# A nanobody against a Pseudomonas sigma factor regulator

The starting design was a 126-residue nanobody, modelled against the helices and an adjoining loop of a FecR/PupR family sigma factor regulator from Pseudomonas aeruginosa. Every structure and effect on binding described here was computed, not measured.

Target sequence: MNSPQEQQQIRQQGAEWAIRLDGGDLDRSRREALDGWLAADPRHPAALALAQRTWKQLGSLAEPRTMVQTPASGGCSSR

Starting design: EVQLVESGGGLVQPGGSLRLSCAASGRTIRNYAMAWYRQAPGKGRELVAGIFDVGEISYADSVKGRFTISRDNAKNTLYLQMNSLRPEDTAVYYCVAIDVSIDLHSDSVSEDDIYWGQGTLVTVSS

Predicted starting complex, target first:
């Protein structure tokens, strides 16, 4: 059903939106454009989700140096 | 399966420029999302810039306007052009690649699909 060219274009659009969303803030104009794009094709939400997952994985490689075992939380926490 | 080798690091004065290369072998980078990370001494690794397999690019705020990521699929190489370098850019720079095969049945990337280079040192000092 889907040509390779269509799939590539949809993936490219999804990646563009994922990067804009990674910037954190969408103004109203960009939010409306996103909603319109998501509504225009039933394949678009999945393309955005794939791109966001990929970008999250790239960004999650920034691991802290130390992992502390166990949340020895105790009842008293600093406030 | 893909091997990544960074090069182009060195010592440069503040305000200077360097171009890093990440040569890939074993597989074409055409289907990989790729990024540059950096790690300053005693600090955690941080994302510098990333590029999707389809060409879309994003930068960390600290480098926007100074660094440019690019990819040449014919040479199977990822680049980072670094301009207006500052002492805080001193770090080991790493190339990373993630296979982004379309998988309609999975939402995650396996660690077996993440590939790192060994790093190249960039020192910005007068």
């Amino acid at each position: 059903m889907n040509s390779p060219q269509e799939q590539q274009q949809i993936r490219q659009q999804g990646a563009e939106w994922a990067i804009r969303l990674d910037g954190g803030d969408l103004d109203r104009s960009r939010r409306e454009a996103l909603d319109g794009w998501l509504a225009a094709d039933p394949r678009h939400p999945a393309a955005l989700a794939l791109a966001q997952r990929t970008w999250k994985q790239l960004g999650s490689l920034a691991e802290p140096r130390t992992m502390v075992q166990t949340p020895a939380s105790g009842g008293c926490s600093s406030r | 399966e893909v091997q990544l080798v960074e090069s182009g690091g060195g010592l440069v004065q503040p305000g200077g420029s360097l171009r890093l290369s990440c040569a890939a072998s074993g597989r074409t980078i055409r289907n990989y999302a790729m990024a540059w990370y950096r790690q300053a001494p005693g600090k955690g690794r941080e994302l510098v810039a990333g590029i999707f397999d389809v060409g879309e690019i994003s930068y960390a705020d600290s480098v926007k306007g100074r660094f440019t990521i690019s990819r040449d699929n014919a040479k199977n190489t990822l680049y980072l052009q670094m301009n207006s370098l500052r002492p805080e850019d001193t770090a080991v720079y790493y190339c990373v690649a993630i296979d982004v095969s379309i998988d309609l049945h999975s939402d995650s990337v396996s660690e077996d699909d993440i590939y790192w280079g060994q790093g190249t040192l960039v020192t910005v000092s007068s």

Numbering runs sequentially along each chain rather than following an antibody scheme. In the binder's CDR2 loop, Phe52 sat among target Ala15, Ile19, Ala51, Thr54 and Trp55, while Asp53 formed a salt bridge with target Arg11. CDR3 lay along target Arg53, Gln57 and Leu58. Binder Tyr37, Val96, Ile114 and Trp116 surrounded the target's Leu61, and binder Tyr37 and Arg45 hydrogen-bonded to the nearby target backbone.

Each round edited the template, meaning the best design so far, and was compared with it.

## CDR2 and the surface beside it

Round 1 tried V54H, which was predicted to reduce affinity. Binder Val54 had rested against target Arg11 and Gln12. Histidine is larger and more polar and may have fitted poorly there, but the variant could not be placed reliably on the target.

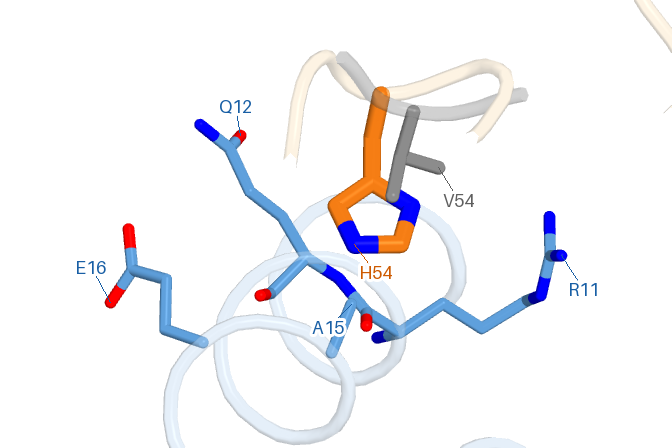
V54H overlaid on the template's pose near target Arg11 and Gln12, with the old side chain gray, the new one orange and target residues blue. In every panel, a dashed line is a polar contact in that particular model; a bond that most other predictions lack is treated as absent in the text.

In round 2, D53Y made the binder worse at holding the target, according to the prediction. Tyrosine lacks the negative charge that paired Asp53 with target Arg11. That loss was a plausible cause, although the new contacts were uncertain.

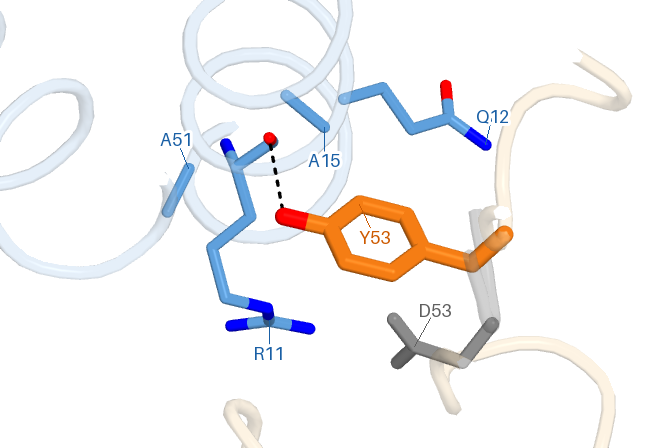
D53Y beside target Arg11, Gln12, Ala15 and Ala51.

Round 3 introduced A35Y in CDR1, and predicted binding was impaired. Binder Ala35 had only grazed target Leu58. No dependable pose emerged, but an aromatic ring may have needed more room than this site offered.

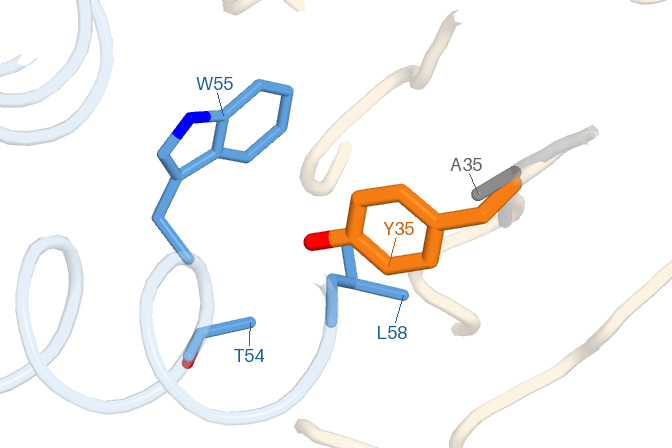
A35Y overlaid on the template's pose near target Thr54, Trp55 and Leu58.

With V54R/D107K in round 4, modelled affinity probably sank below the template's. Both edits put positive charge near target arginines: Val54 had touched Arg11, and Asp107 had formed a salt bridge with Arg53. Repulsion was a reasonable suspect, but the pose was uncertain and neither edit could be blamed alone.

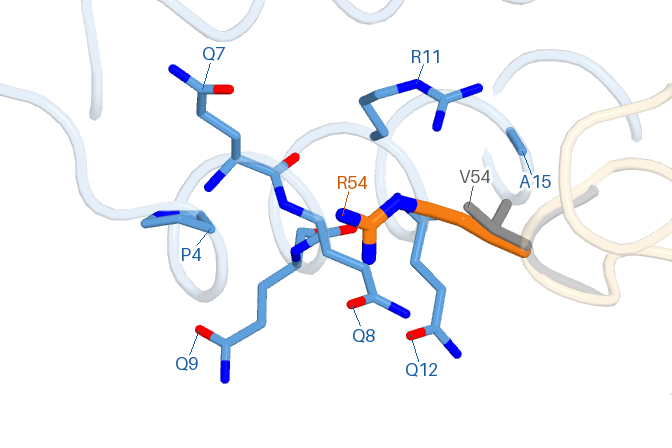
V54R overlaid on the template's pose near target Gln8, Arg11 and Gln12.

Once the binder acquired V54D/V96W in round 5, the complex was expected to be less stable. Aspartate replaced a nonpolar contact with target Arg11 and Gln12, while tryptophan added bulk where Val96 had met target Leu61. Either could have hurt, and there was no trustworthy pose to distinguish them.

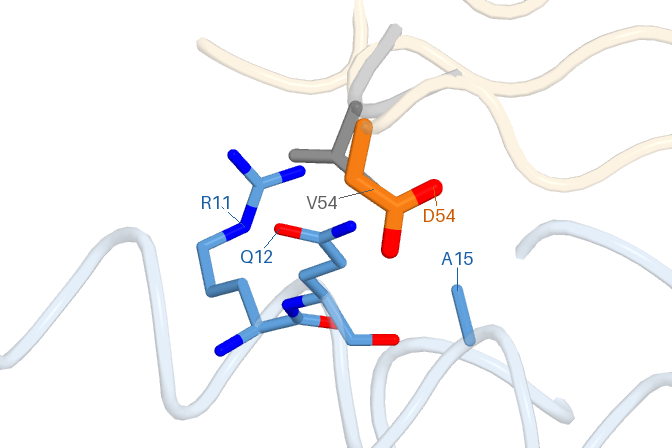
V54D overlaid on the template's pose near target Arg11, Gln12 and Ala15.

Round 6, F52Y, was computed to lower affinity. The edit added just a hydroxyl to the ring lodged between the target's helices. Its placement was unresolved, but burying a polar group near target Ala15, Ile19 and Trp55 could have been costly.

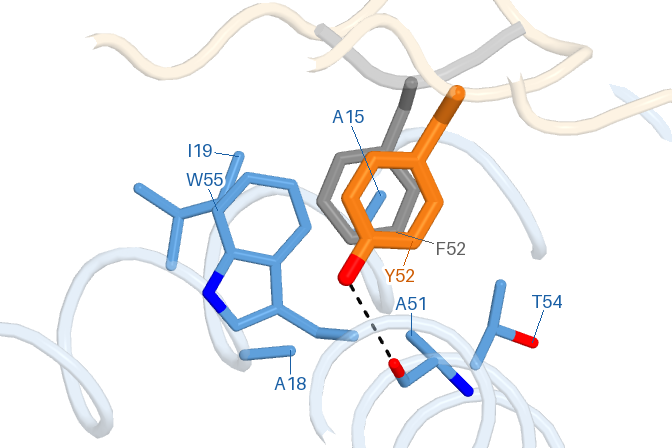
F52Y among target Ala15, Ile19, Ala51, Thr54 and Trp55.

In round 7, F52I left the binder with a weaker predicted hold. The new contacts were again unclear. Because isoleucine is also hydrophobic, the result suggested that this pocket needed the reach or flat shape of phenylalanine too.

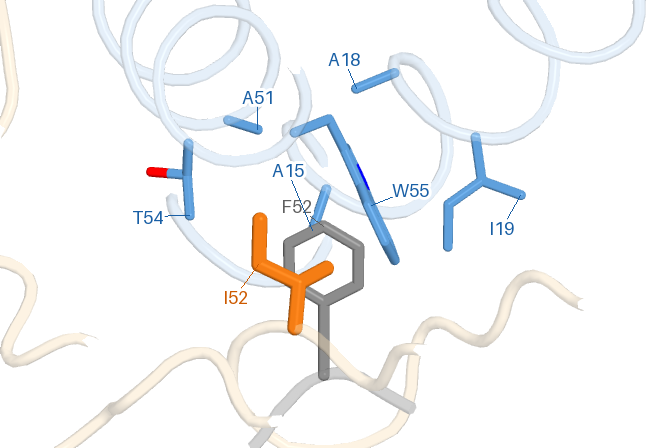
F52I among target Ala15, Ile19, Ala51, Thr54 and Trp55.

Under I57A in round 8, predicted binding improved. Binder Ile57 had only brushed target Ile19, and alanine made similarly faint contact with Ile19 and Trp55. Farther away, binder Arg45 gained a salt bridge with target Glu63. The smaller side chain may have let the binder settle differently, though the local contacts explained little. I57A was carried forward.

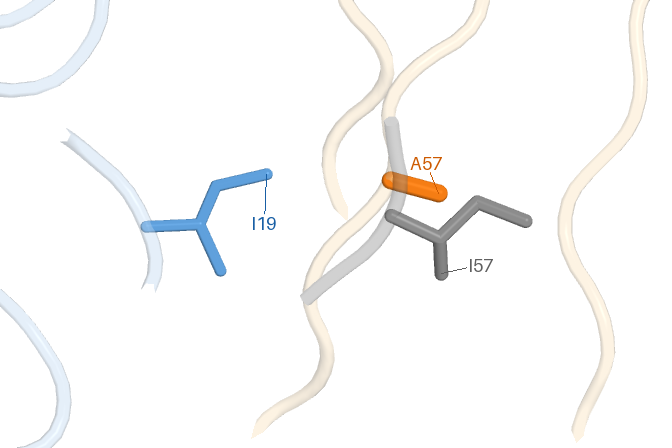
I57A beside target Ile19.

The D53Q variant of round 9 probably fell far below the new template in computed affinity. Glutamine is polar but uncharged, so it could not reproduce the salt bridge to target Arg11. Even without a reliable pose, this result and D53Y together pointed to a need for the charge.

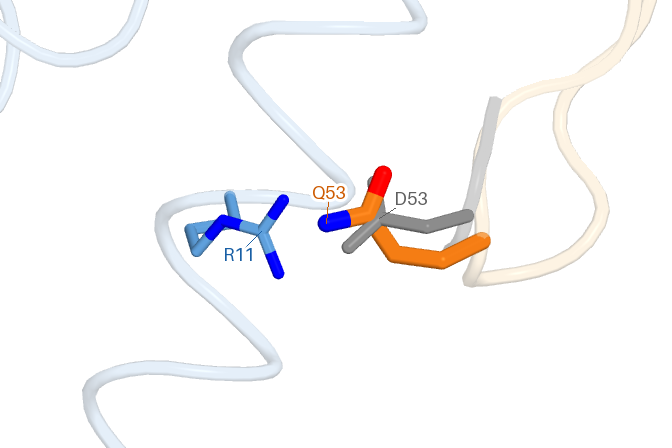
D53Q overlaid on the template's pose beside target Arg11.

With V54I/S108D in round 10, the complex was predicted to be less stable. Binder Ile54 still touched target Arg11 and Gln12, but lacked the backbone hydrogen bond to Gln12 that Val54 made in this template. Binder position 108 had no lasting target contact before or after. The missing bond may have mattered, though the added charge could not be excluded.

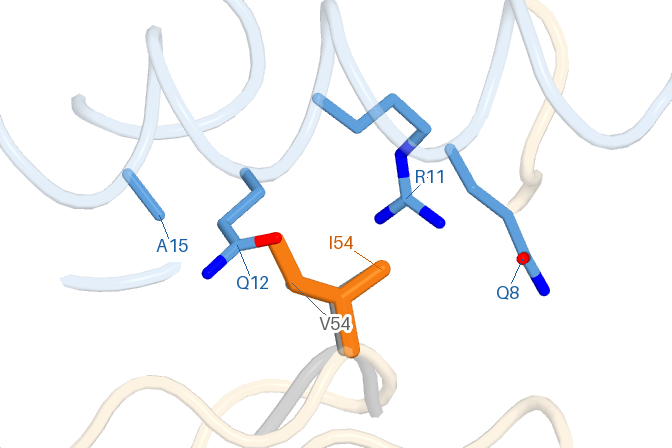
V54I near target Gln8, Arg11, Gln12 and Ala15.

## CDR3 and CDR2 across the helices

Round 11 brought D103L, which was predicted to enhance affinity greatly. Binder Asp103 had made no consistent contact with the target. Leucine lay against target Thr54 and Gln57 and formed a backbone hydrogen bond with Arg53.

Its CDR3 neighbours changed too: Val100 moved from target Thr54 to Leu50, Leu104 also reached Leu50, and Asp107 leaned against target Arg53. Replacing a charge that favors water with a hydrophobic side chain apparently helped the loop lie along the helix. D103L joined the template.

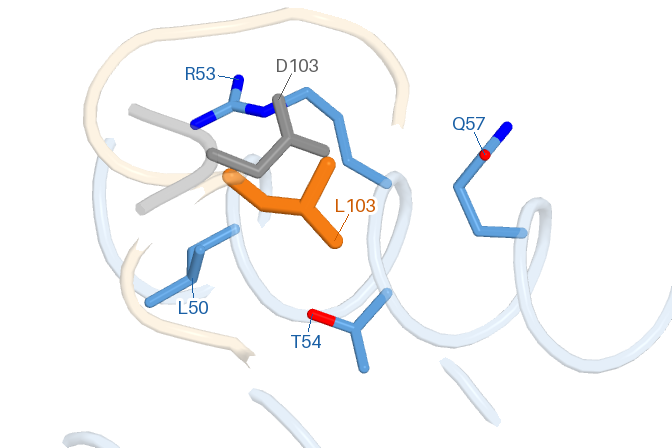
D103L near target Leu50, Arg53, Thr54 and Gln57, with the old binder overlaid on the new pose.

In round 12, the prediction had E56W/I114L holding the target less well. Binder Trp56 kept Glu56's contacts with target Ala15 and Glu16, and added both packing against Gln12 and a hydrogen bond to its backbone. Binder Leu114 stayed on target Leu61, while contact with target Leu58 passed from binder Ala35 to Ala33. These contacts did not explain the decline, and neither edit was tested alone.

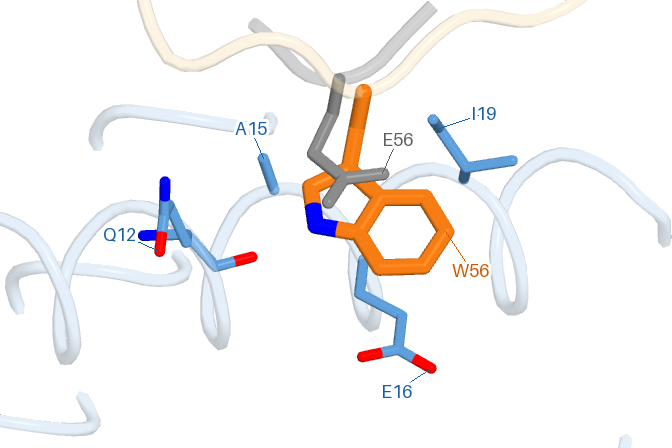
E56W beside target Gln12, Ala15, Glu16 and Ile19.

Under F52L in round 13, modelled binding was severely impaired. Leucine still touched target Ala15, Thr54 and Trp55 but no longer reached Ile19 or Ala51. Binder Arg45 also lost its packing and backbone hydrogen bond with target Glu63. Alongside F52I and F52Y, this suggested a pocket best filled by a plain aromatic ring.

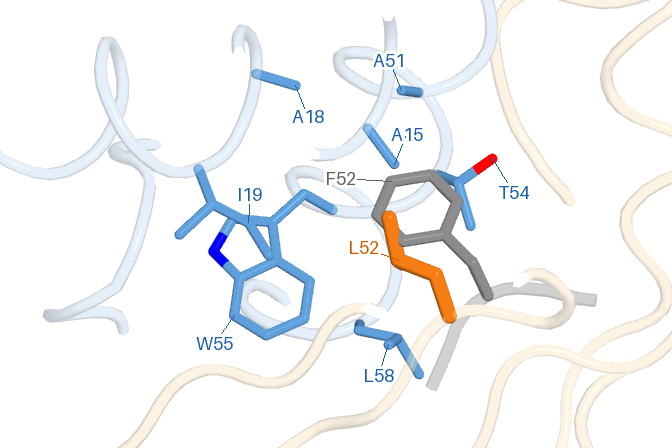
F52L among target Ala15, Ile19, Ala51, Thr54 and Trp55.

Round 14 tried L103I/D107G, whose predicted affinity probably stayed level with the template's. Binder Ile103 lay against target Leu50, Arg53 and Thr54, giving up leucine's Gln57 contact and backbone hydrogen bond. Binder Gly107 only skimmed target Arg53 and Gln57. This stretch seemed to tolerate different hydrophobic packing, although the edits could have offset each other. Neither was kept.

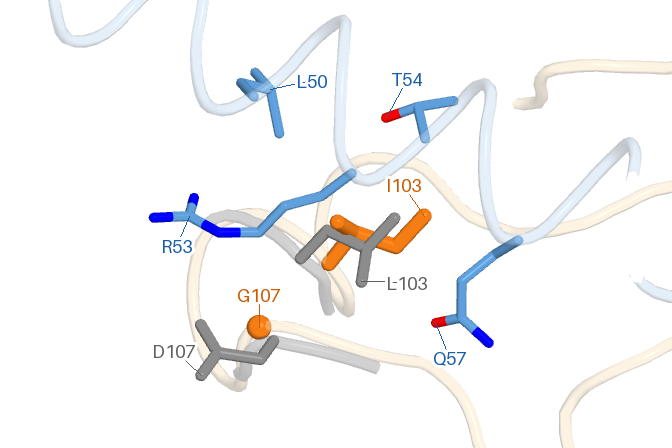
L103I/D107G along target Leu50, Arg53, Thr54 and Gln57.

With D53I/L103T in round 15, the complex was expected to be far less stable. The pair removed the charge facing target Arg11 and put a smaller, more polar residue where leucine had met target Thr54 and Gln57. No convincing pose emerged. The decline matched earlier replacements of binder Asp53, but threonine's share was unknown.

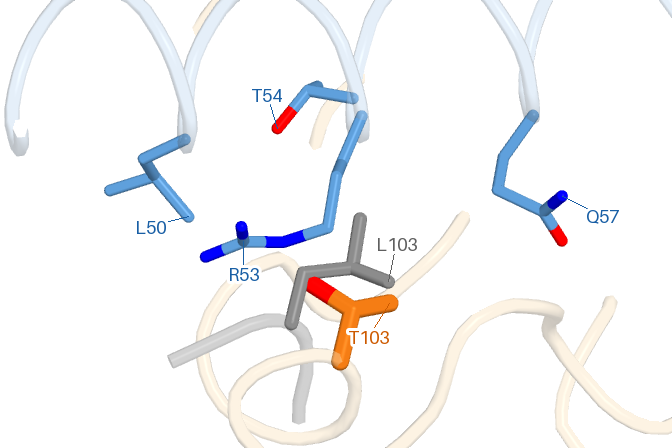
L103T overlaid on the template's pose near target Leu50, Arg53, Thr54 and Gln57.

## The CDR2 edge near target Glu16 and Ile19

Round 16 combined T28S/E56V and was predicted to enhance affinity. Binder Glu56 had held a negative charge close to the target's Glu16. Valine removed that pairing, kept the contacts with target Ala15 and Glu16, and also touched Gln12. Binder position 28 had no stable target contact as either residue.

Relief of repulsion was therefore a plausible explanation, although E56V was never isolated. Tryptophan had also removed the charge in a variant that fared worse, so side-chain size or the accompanying edits presumably mattered too. Both T28S and E56V entered the template.

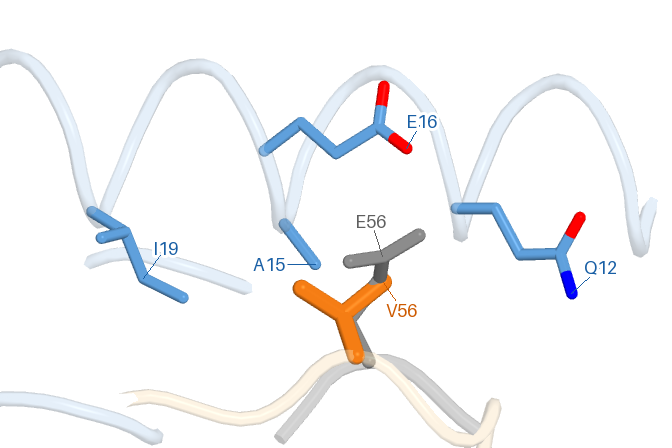
E56V beside target Gln12, Ala15, Glu16 and Ile19.

In round 17, S58M made the binder worse at holding the target, according to the prediction. Methionine touched target Ile19 and Trp55 just as serine had, and binder Leu47 gained contact with Trp55. The contacts offered no clear reason for the decline, and serine stayed.

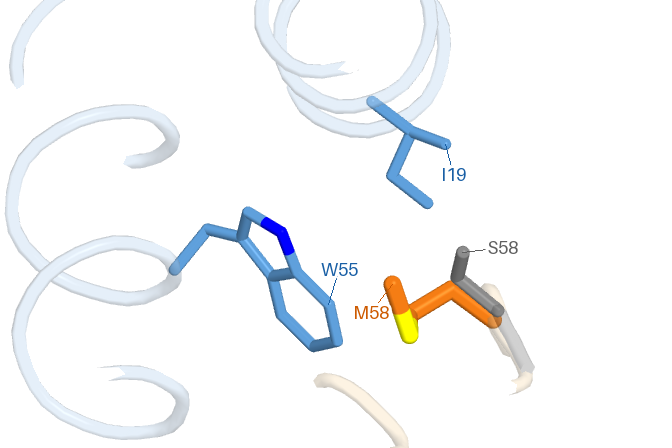
S58M beside target Ile19 and Trp55.

## The whole interface

The best design overall carried T28S/E56V/I57A/D103L. Its predicted binding was far better than the starting design's, and its interface was modelled with confidence.

Final design: EVQLVESGGGLVQPGGSLRLSCAASGRSIRNYAMAWYRQAPGKGRELVAGIFDVGVASYADSVKGRFTISRDNAKNTLYLQMNSLRPEDTAVYYCVAIDVSILLHSDSVSEDDIYWGQGTLVTVSS

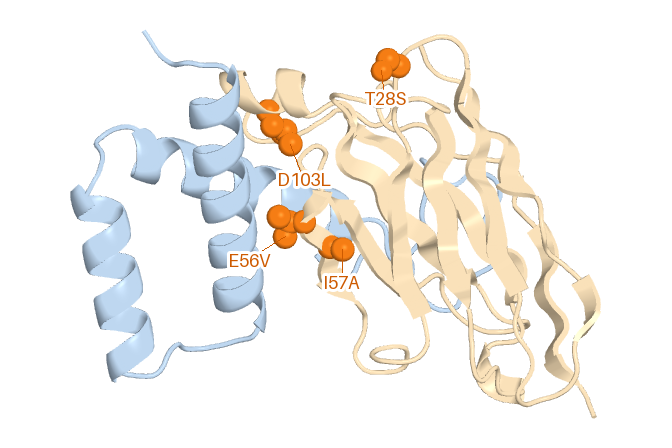
The final complex, with the target pale blue, the binder pale orange and side chains that differ from the start shown as orange spheres.

The predictions favored a closely fitted CDR2: Phe52 in the pocket between the target's helices, a negative Asp53 facing target Arg11, and a compact Val54 against target Gln8, Arg11 and Gln12. Beside them, the preferred binder residues were modest in size, with an uncharged valine at 56 near target Glu16, alanine at 57 and serine at 58.

In CDR3, they favored a hydrophobic side chain at 103 against target Thr54, with binder Val100 and Leu104 covering target Leu50. The best design also kept binder Tyr37, Val96, Ile114 and Trp116 around target Leu61, and binder Arg45 paired with target Glu63, though most of those positions were never varied.

The changes to avoid, by these predictions, were replacing binder Phe52 even with a close relative, neutralizing Asp53, and adding bulk at binder positions 35, 54 or 58.